The target is a HEAT repeat domain-containing protein from Prevotellaceae, possibly a single domain of it: MSTNIKKKRLLDIAILCEQDGDTCQAASLYGDILMAESPTTIKQILNSPNDNTILNQAYQGLLRMAASKDECTWEMASQILGDLRAMFG

The starting binder is a nanobody (VHH): EVQLVESGGGLVQAGGSLRLSCAASGRTVSDLSVGWFRQAPGKERTFVARIFRIGGYTYYADSVKGRFTISRDNAKNTVYLQMNSLKPEDTAIYYCAATLPRRGKPGKQYWGQGTQVTVSS

Computed backbone of the complex, before any changes:
Amino acid sequence: MSTNIKKKRLLDIAILCEQDGDTCQAASLYGDILMAESPTTIKQILNSPNDNTILNQAYQGLLRMAASKDECTWEMASQILGDLRAMFG
Amino acid sequence: EVQLVESGGGLVQAGGSLRLSCAASGRTVSDLSVGWFRQAPGKERTFVARIFRIGGYTYYADSVKGRFTISRDNAKNTVYLQMNSLKPEDTAIYYCAATLPRRGKPGKQYWGQGTQVTVSS
């Protein structure tokens, strides 16, 4: 899933899942968008978190999911955020 | 404390297969989310695959989808990475990492020592 069209579709689905209360699935989908990216790209997102790009929206979604009351949701988000950090060393 | 030991690395020709093992101690592997990362000389560490604690969901980097399979064997307290159709660009040190999730924070990670995989043309 390397095209911006595929990422946009995933982002739209993740946002709908979040709105519908299916937040664990939303966290997983936000993660799918980000985990396909190179470490250089992820570092750029973390340094410029306010840009309104597909990747930044996925990252902000993941941050929202990490604060969820739902155990599946915050566990999923916490694990994905840990993976993103680990790619920097 | 969680301790992880990787094994199964080696030299293999392109097109070949290897199975990596990540044996966990200190906790049962069913309580952990476990992933594989890899680092080639002079390159950044990159994500390869993860199997999550909840639901057994799996996750793969695009570069390995369809070729690599992550699995968990709770009886042996071990996570496996089956690597098929290996390419020279898969050459790297492969690290196993376990994650304990933390509410509102990036999860705490524990790392193995790494195992070398070398794929010759």

The site is mostly helical. It centers on the target stretch from E71 to M87, where acidic E71, E75 and D83 lie among W74, M76, Q79 and A86, and extends to a second patch from S28 to T40. The binder's CDR2 reaches both patches, CDR1 meets Q79, CDR3 runs past W74 and S78, and framework aromatics cover M35, A86 and M87.

Numbering is sequential along each chain and follows no antibody scheme. All structures and changes in binding described here are computed predictions, with nothing measured in the lab. Each candidate is built on, and compared with, the best design so far, called the template.

## Candidate 1: S33Y

Binder S33, in CDR1, lies against target Q79 and hydrogen bonds to it. With tyrosine in its place, predicted affinity decreases, and the starting design remains the template. The modelled complex is too uncertain to assign any new contacts. The ring may simply be too large for the space beside Q79.

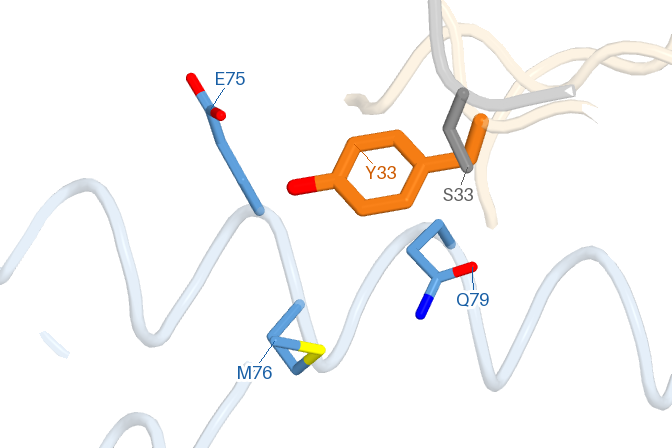
S33Y near target E75, M76 and Q79, with the old side chain in gray, the new one in orange and target residues in blue. Throughout, dashed lines are the polar contacts of just the one model drawn; a bond that most other predictions lack is treated as absent in the text.

## Candidate 2: Q109Y

In the binder's CDR3, Q109 makes a hydrogen bond to target D83. Changing it to tyrosine brings a large predicted gain, and Q109Y enters the template.

Y109 still bonds to D83, adds hydrogen bonds to the backbone of G82 and D83, and rests against G82 and A86. Binder R45 also gains a bond to the A86 backbone, though a few contacts elsewhere are lost. Glycine and alanine leave the helix surface exposed, which probably lets a flat ring settle close while its hydroxyl finds polar partners.

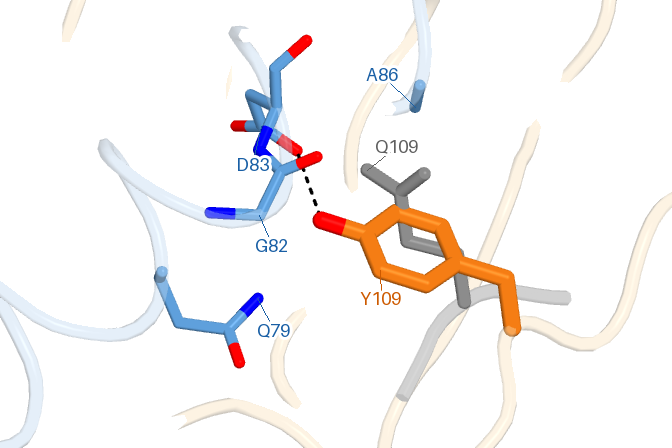
Q109Y beside target Q79, G82, D83 and A86.

## Candidate 3: P101K

Binder P101, in CDR3, sits against target W74 and E75. Lysine here is computed to be unfavorable, so proline stays.

K101 keeps the W74 contact and forms a salt bridge with E71, but binder R53 and I54 lose their backbone hydrogen bonds to target E75. The new charge pair apparently does not repay that loss, and proline's rigidity may also help shape the loop.

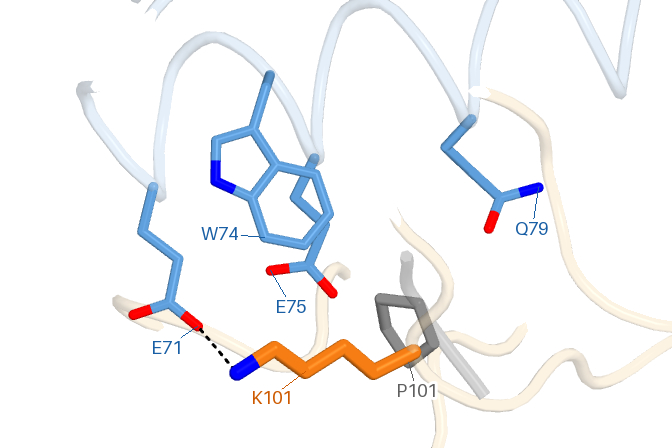
P101K with target E71, W74, E75 and Q79.

## Candidate 4: F52L+I54S

Both changes are in the binder's CDR2. F52 touches target E75, M76 and Q79, while I54 touches E71, C72 and E75 and bonds to E75 through its backbone. The modelled interaction gets stronger, and both changes are carried forward.

L52 covers the same residues as the ring did. S54 keeps the E71 contact and the backbone bond, and adds a side-chain hydrogen bond to E75. Elsewhere, binder P106 gains contact with target Q79, while binder Y59 loses bonds to G31 and D32. A hydroxyl plausibly suits this acidic patch better than isoleucine does, but neither change can be credited alone.

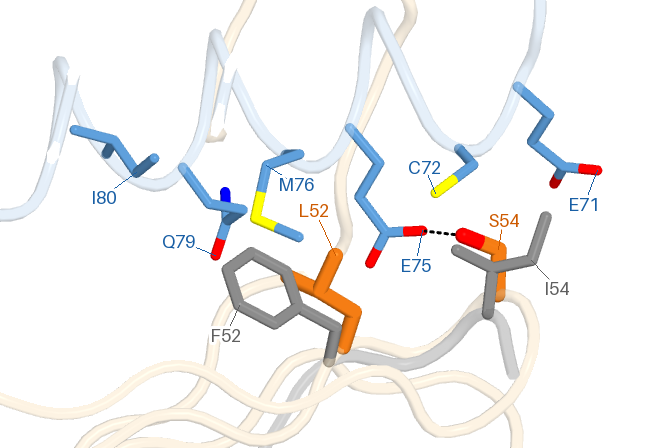
F52L+I54S among target E71, C72, E75, M76 and Q79.

## Candidate 5: R102T

In the template, CDR3 residue R102 only grazes target W74. Predicted affinity increases with threonine, and R102T joins the template.

T102 is just as marginal to the interface, so its own contacts do not explain the result. The new contacts belong to binder Y59, at target S28 and G31. An indirect effect is possible, with a short, beta-branched residue steadying CDR3.

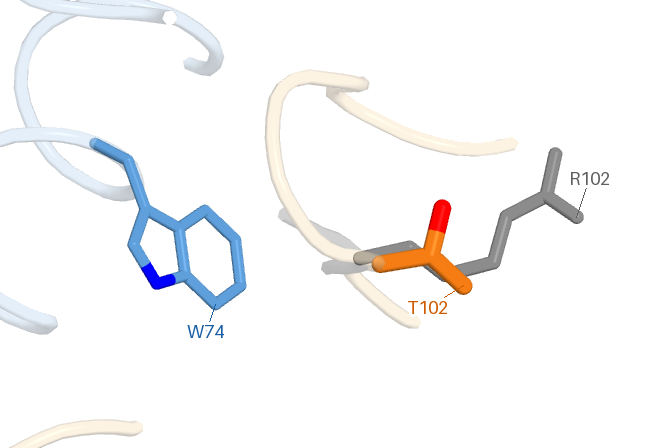
R102T and target W74.

## Candidate 6: Y109D

Binder Y109 lies over target G82 and A86 and hydrogen bonds to G82 and D83. Aspartate at this position gives a large predicted loss and is not kept.

D109 holds no lasting contact with the target, and framework residues F37 and E44 lose touch with target M87 and P39, respectively. Unlike glutamine or tyrosine, aspartate is short and puts a negative charge near D83. Lost packing and repulsion probably both contribute.

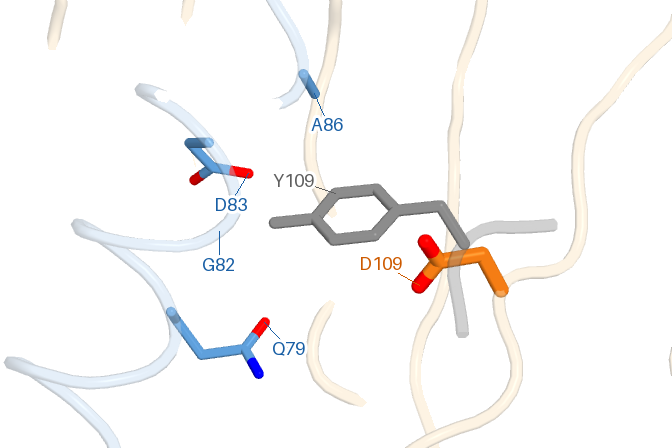
Y109D beside target Q79, G82, D83 and A86.

## Candidate 7: S54P+Y59F

Binder S54 touches target E71 and bonds to E75 through both backbone and side chain. Y59, also in CDR2, contacts target S28, G31, M35, M76 and I80 and hydrogen bonds to G31 and D32. With the pair changed, the modelled interaction gets much weaker, and the template stands.

Both new residues still lie against the target, but neither makes hydrogen bonds. Proline lacks serine's hydroxyl and backbone NH, and phenylalanine lacks tyrosine's hydroxyl. Those missing donors are the likely cause, although the share of each change is unknown.

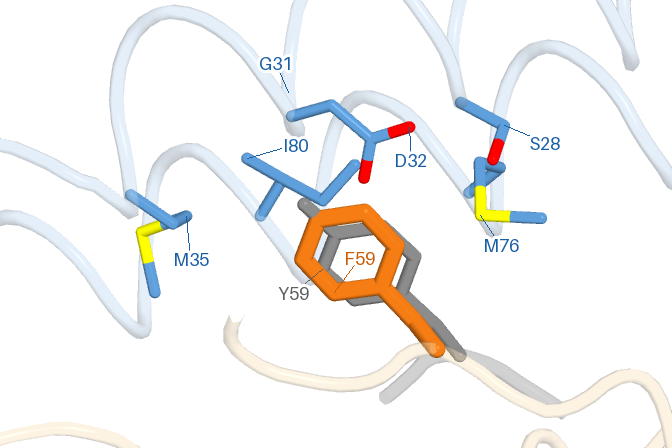
The Y59F change with target S28, G31, D32, M35, M76 and I80.

## Candidate 8: T102N

Binder T102 has only a glancing contact with target W74. Asparagine is computed to be unfavorable, and threonine is retained.

N102 gains a backbone hydrogen bond to target S78. Meanwhile binder Y59 trades contacts at S28 and G31 for bonds to Q79, I80 and D83, and binder R50 loses its bond to Q79. Asparagine, like arginine, has no beta branch, so a change in loop shape may be altering how the binder sits.

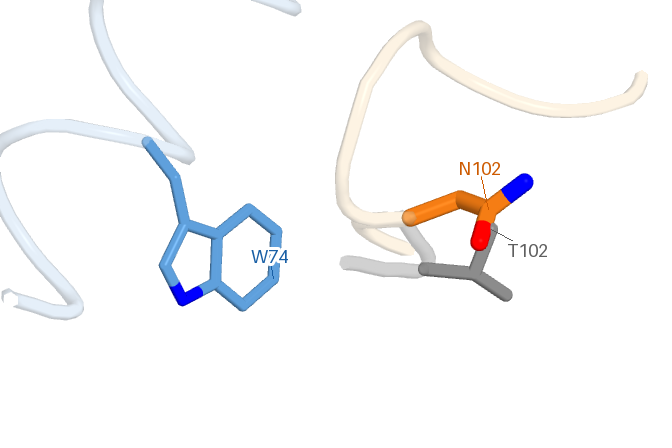
T102N and target W74.

## Candidate 9: R50A+G104L

Binder R50, in CDR2, lies against target Q79 and D83, with a hydrogen bond to the first and a salt bridge to the second. G104, in CDR3, skims target A66, W74 and S78. Predicted affinity decreases sharply, and neither change is kept.

The binder adopts a different pose, with A50 touching M87 and L104 finding no stable partner. Removing a central salt bridge could explain this, as could forcing a bulky side chain into a glycine position. This candidate cannot separate the two.

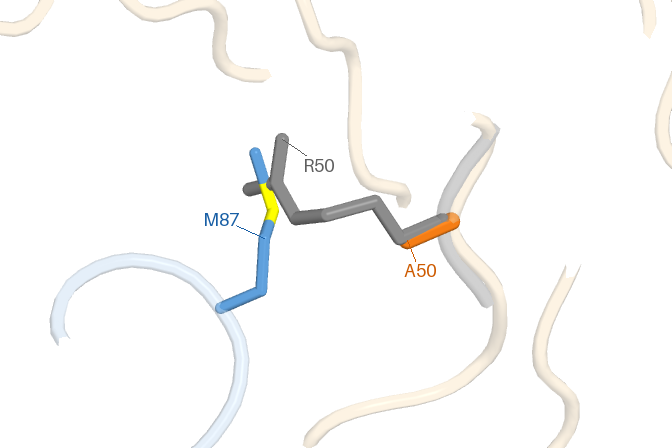
R50A near target M87, with the old binder superimposed on the new pose.

## Candidate 10: S33G

This change removes the side chain with which binder S33 touches and hydrogen bonds to target Q79. The result is a large predicted loss, so serine stays.

G33 hardly reaches Q79, and binder R50 loses its bond to that residue too, although binder T99 gains some packing there. Taken with S33Y, this suggests that the position needs a side chain small enough to fit yet able to hydrogen bond.

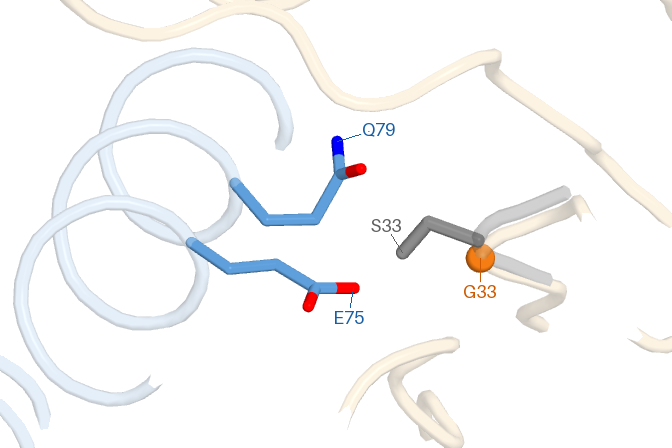
S33G near target E75 and Q79.

## Candidate 11: Y59R

Binder Y59 spans the two target patches, touching S28, G31 and M35 on one side and M76 and I80 on the other, with hydrogen bonds to G31 and D32. The modelled interaction gets weaker with arginine, and the template keeps tyrosine.

R59 forms a salt bridge with D32, bonds to S28 and touches G31 and I80, but it contacts neither methionine. Charge pairing seems a poor substitute for an aromatic ring against these nonpolar side chains.

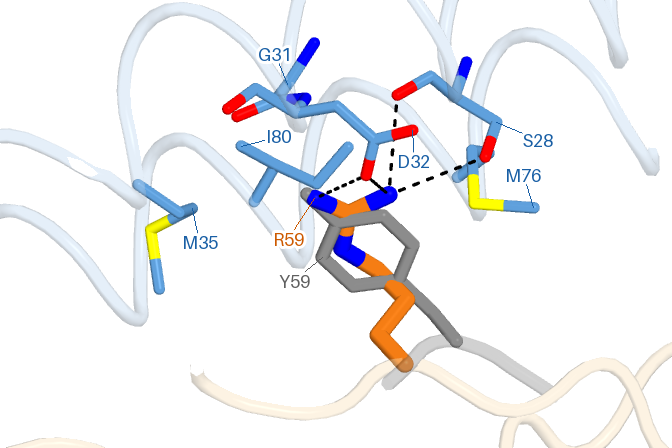
Y59R among target S28, G31, D32, M35, M76 and I80.

## Candidate 12: Y59K+P101I

Here the binder's Y59, bonded to target G31 and D32 and nestled against M35, M76 and I80, changes along with P101, which rests on W74 and E75. The combination is computed to be strongly unfavorable and is dropped.

K59 bonds to S28 and pairs with D32 but has none of the ring's packing. I101 touches W74 and Q79, and binder R50 loses its bond to Q79. The pattern at 59 resembles Y59R, though losing the proline may add to the cost.

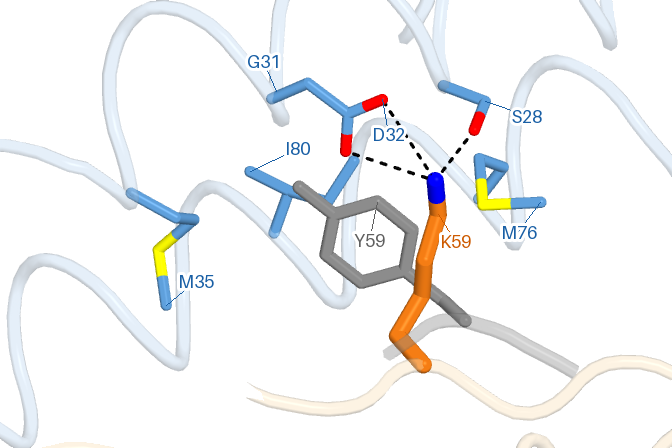
The Y59K change with target S28, G31, D32, M35, M76 and I80.

## Candidate 13: K105E

Binder K105, in CDR3, makes only faint contact with target W74, S78 and Q79. Reversing its charge leaves predicted affinity about the same, and the template retains lysine.

E105 lies against target L81 and R85 and forms a salt bridge with R85. However, binder R53 loses its salt bridge to E75, and binder P106 loses contacts with S78 and Q79. The gains and losses may roughly cancel.

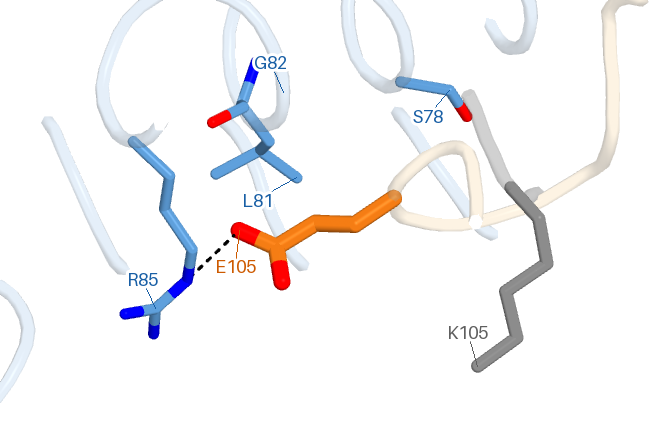
K105E beside target S78, L81, G82 and R85.

## Candidate 14: T102V

Binder T102, which just brushes target W74, has its hydroxyl replaced by a methyl group. The change is computed to be about neutral, and threonine stays.

V102 is only loosely in touch with W74 and S78. Since valine matches threonine while arginine and asparagine fall short of it, the compact, beta-branched shape probably matters more than the hydroxyl.

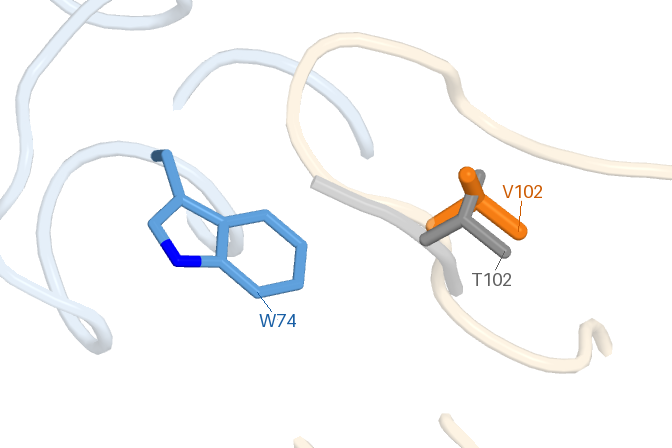
T102V and target W74.

## Candidate 15: L52P

Binder L52 fits against target E75, M76 and Q79. Proline produces a predicted loss and is not adopted.

P52 scarcely reaches E75 and M76. Binder S33 and R50 each lose a contact with Q79, and binder Y57 shifts from target C72 to C24, Q25 and S28. Proline likely leaves unfilled the space that leucine or phenylalanine occupies, and may distort CDR2.

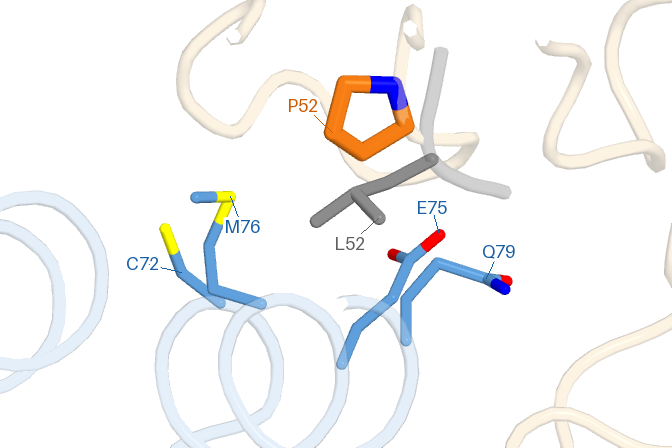
L52P with target C72, E75, M76 and Q79.

## Candidate 16: T99E

Binder T99, in CDR3, hydrogen bonds to target Q79. Predicted affinity decreases with glutamate, leaving the template as it is.

E99 also bonds to Q79, so the local contact does not explain the result. Further away, binder S54 loses its contact with E71 and binder Y59 shifts from S28 and G31 toward Q79, I80 and D83. A longer, negative side chain may sit poorly against this acidic helix.

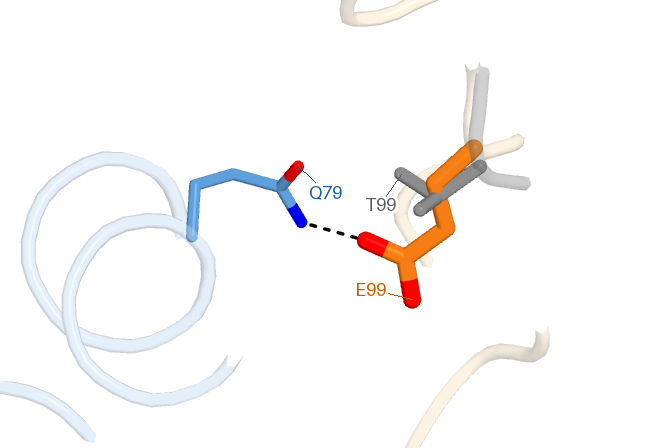
T99E and target Q79.

## The resulting design

The best design is candidate 5, which carries F52L+I54S+R102T+Q109Y. It shows a large predicted gain over the start, and its interface is modelled with confidence.

Its sequence is: EVQLVESGGGLVQAGGSLRLSCAASGRTVSDLSVGWFRQAPGKERTFVARILRSGGYTYYADSVKGRFTISRDNAKNTVYLQMNSLKPEDTAIYYCAATLPTRGKPGKYYWGQGTQVTVSS

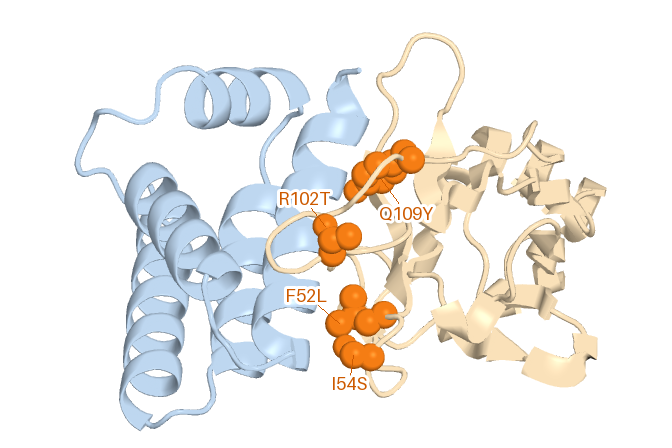
The whole final complex, with the target in pale blue, the binder in pale orange and the side chains of F52L+I54S+R102T+Q109Y as orange spheres.

## What this target wants

The predictions favor a binder that surrounds target Q79 with hydrogen-bonding partners, here S33, R50 and T99, and meets the nearby acids with donors and positive charge. Binder R50 pairs with D83, R53 pairs with E71 and E75, and S54 bonds to E75. The evidence for R50 and S54 comes from paired changes, and that for R53 from contacts alone.

They also favor tyrosine where packing and hydrogen bonding are needed together: binder 109 over target G82, D83 and A86, and binder 59 between D32, M35 and M76. Leucine suits binder position 52, proline 101 and a small beta-branched residue 102. Framework F37, F47 and W111, never varied, cover the nonpolar surface at target M35, A86 and M87.

The predictions argue against acidic residues at binder 99 or 109, a large ring or no side chain at 33, proline at 52, and giving up Y59 or P101 for a salt bridge. None of the salt bridges introduced at 59, 101 or 105 yields a predicted gain, and each comes with the loss of existing contacts.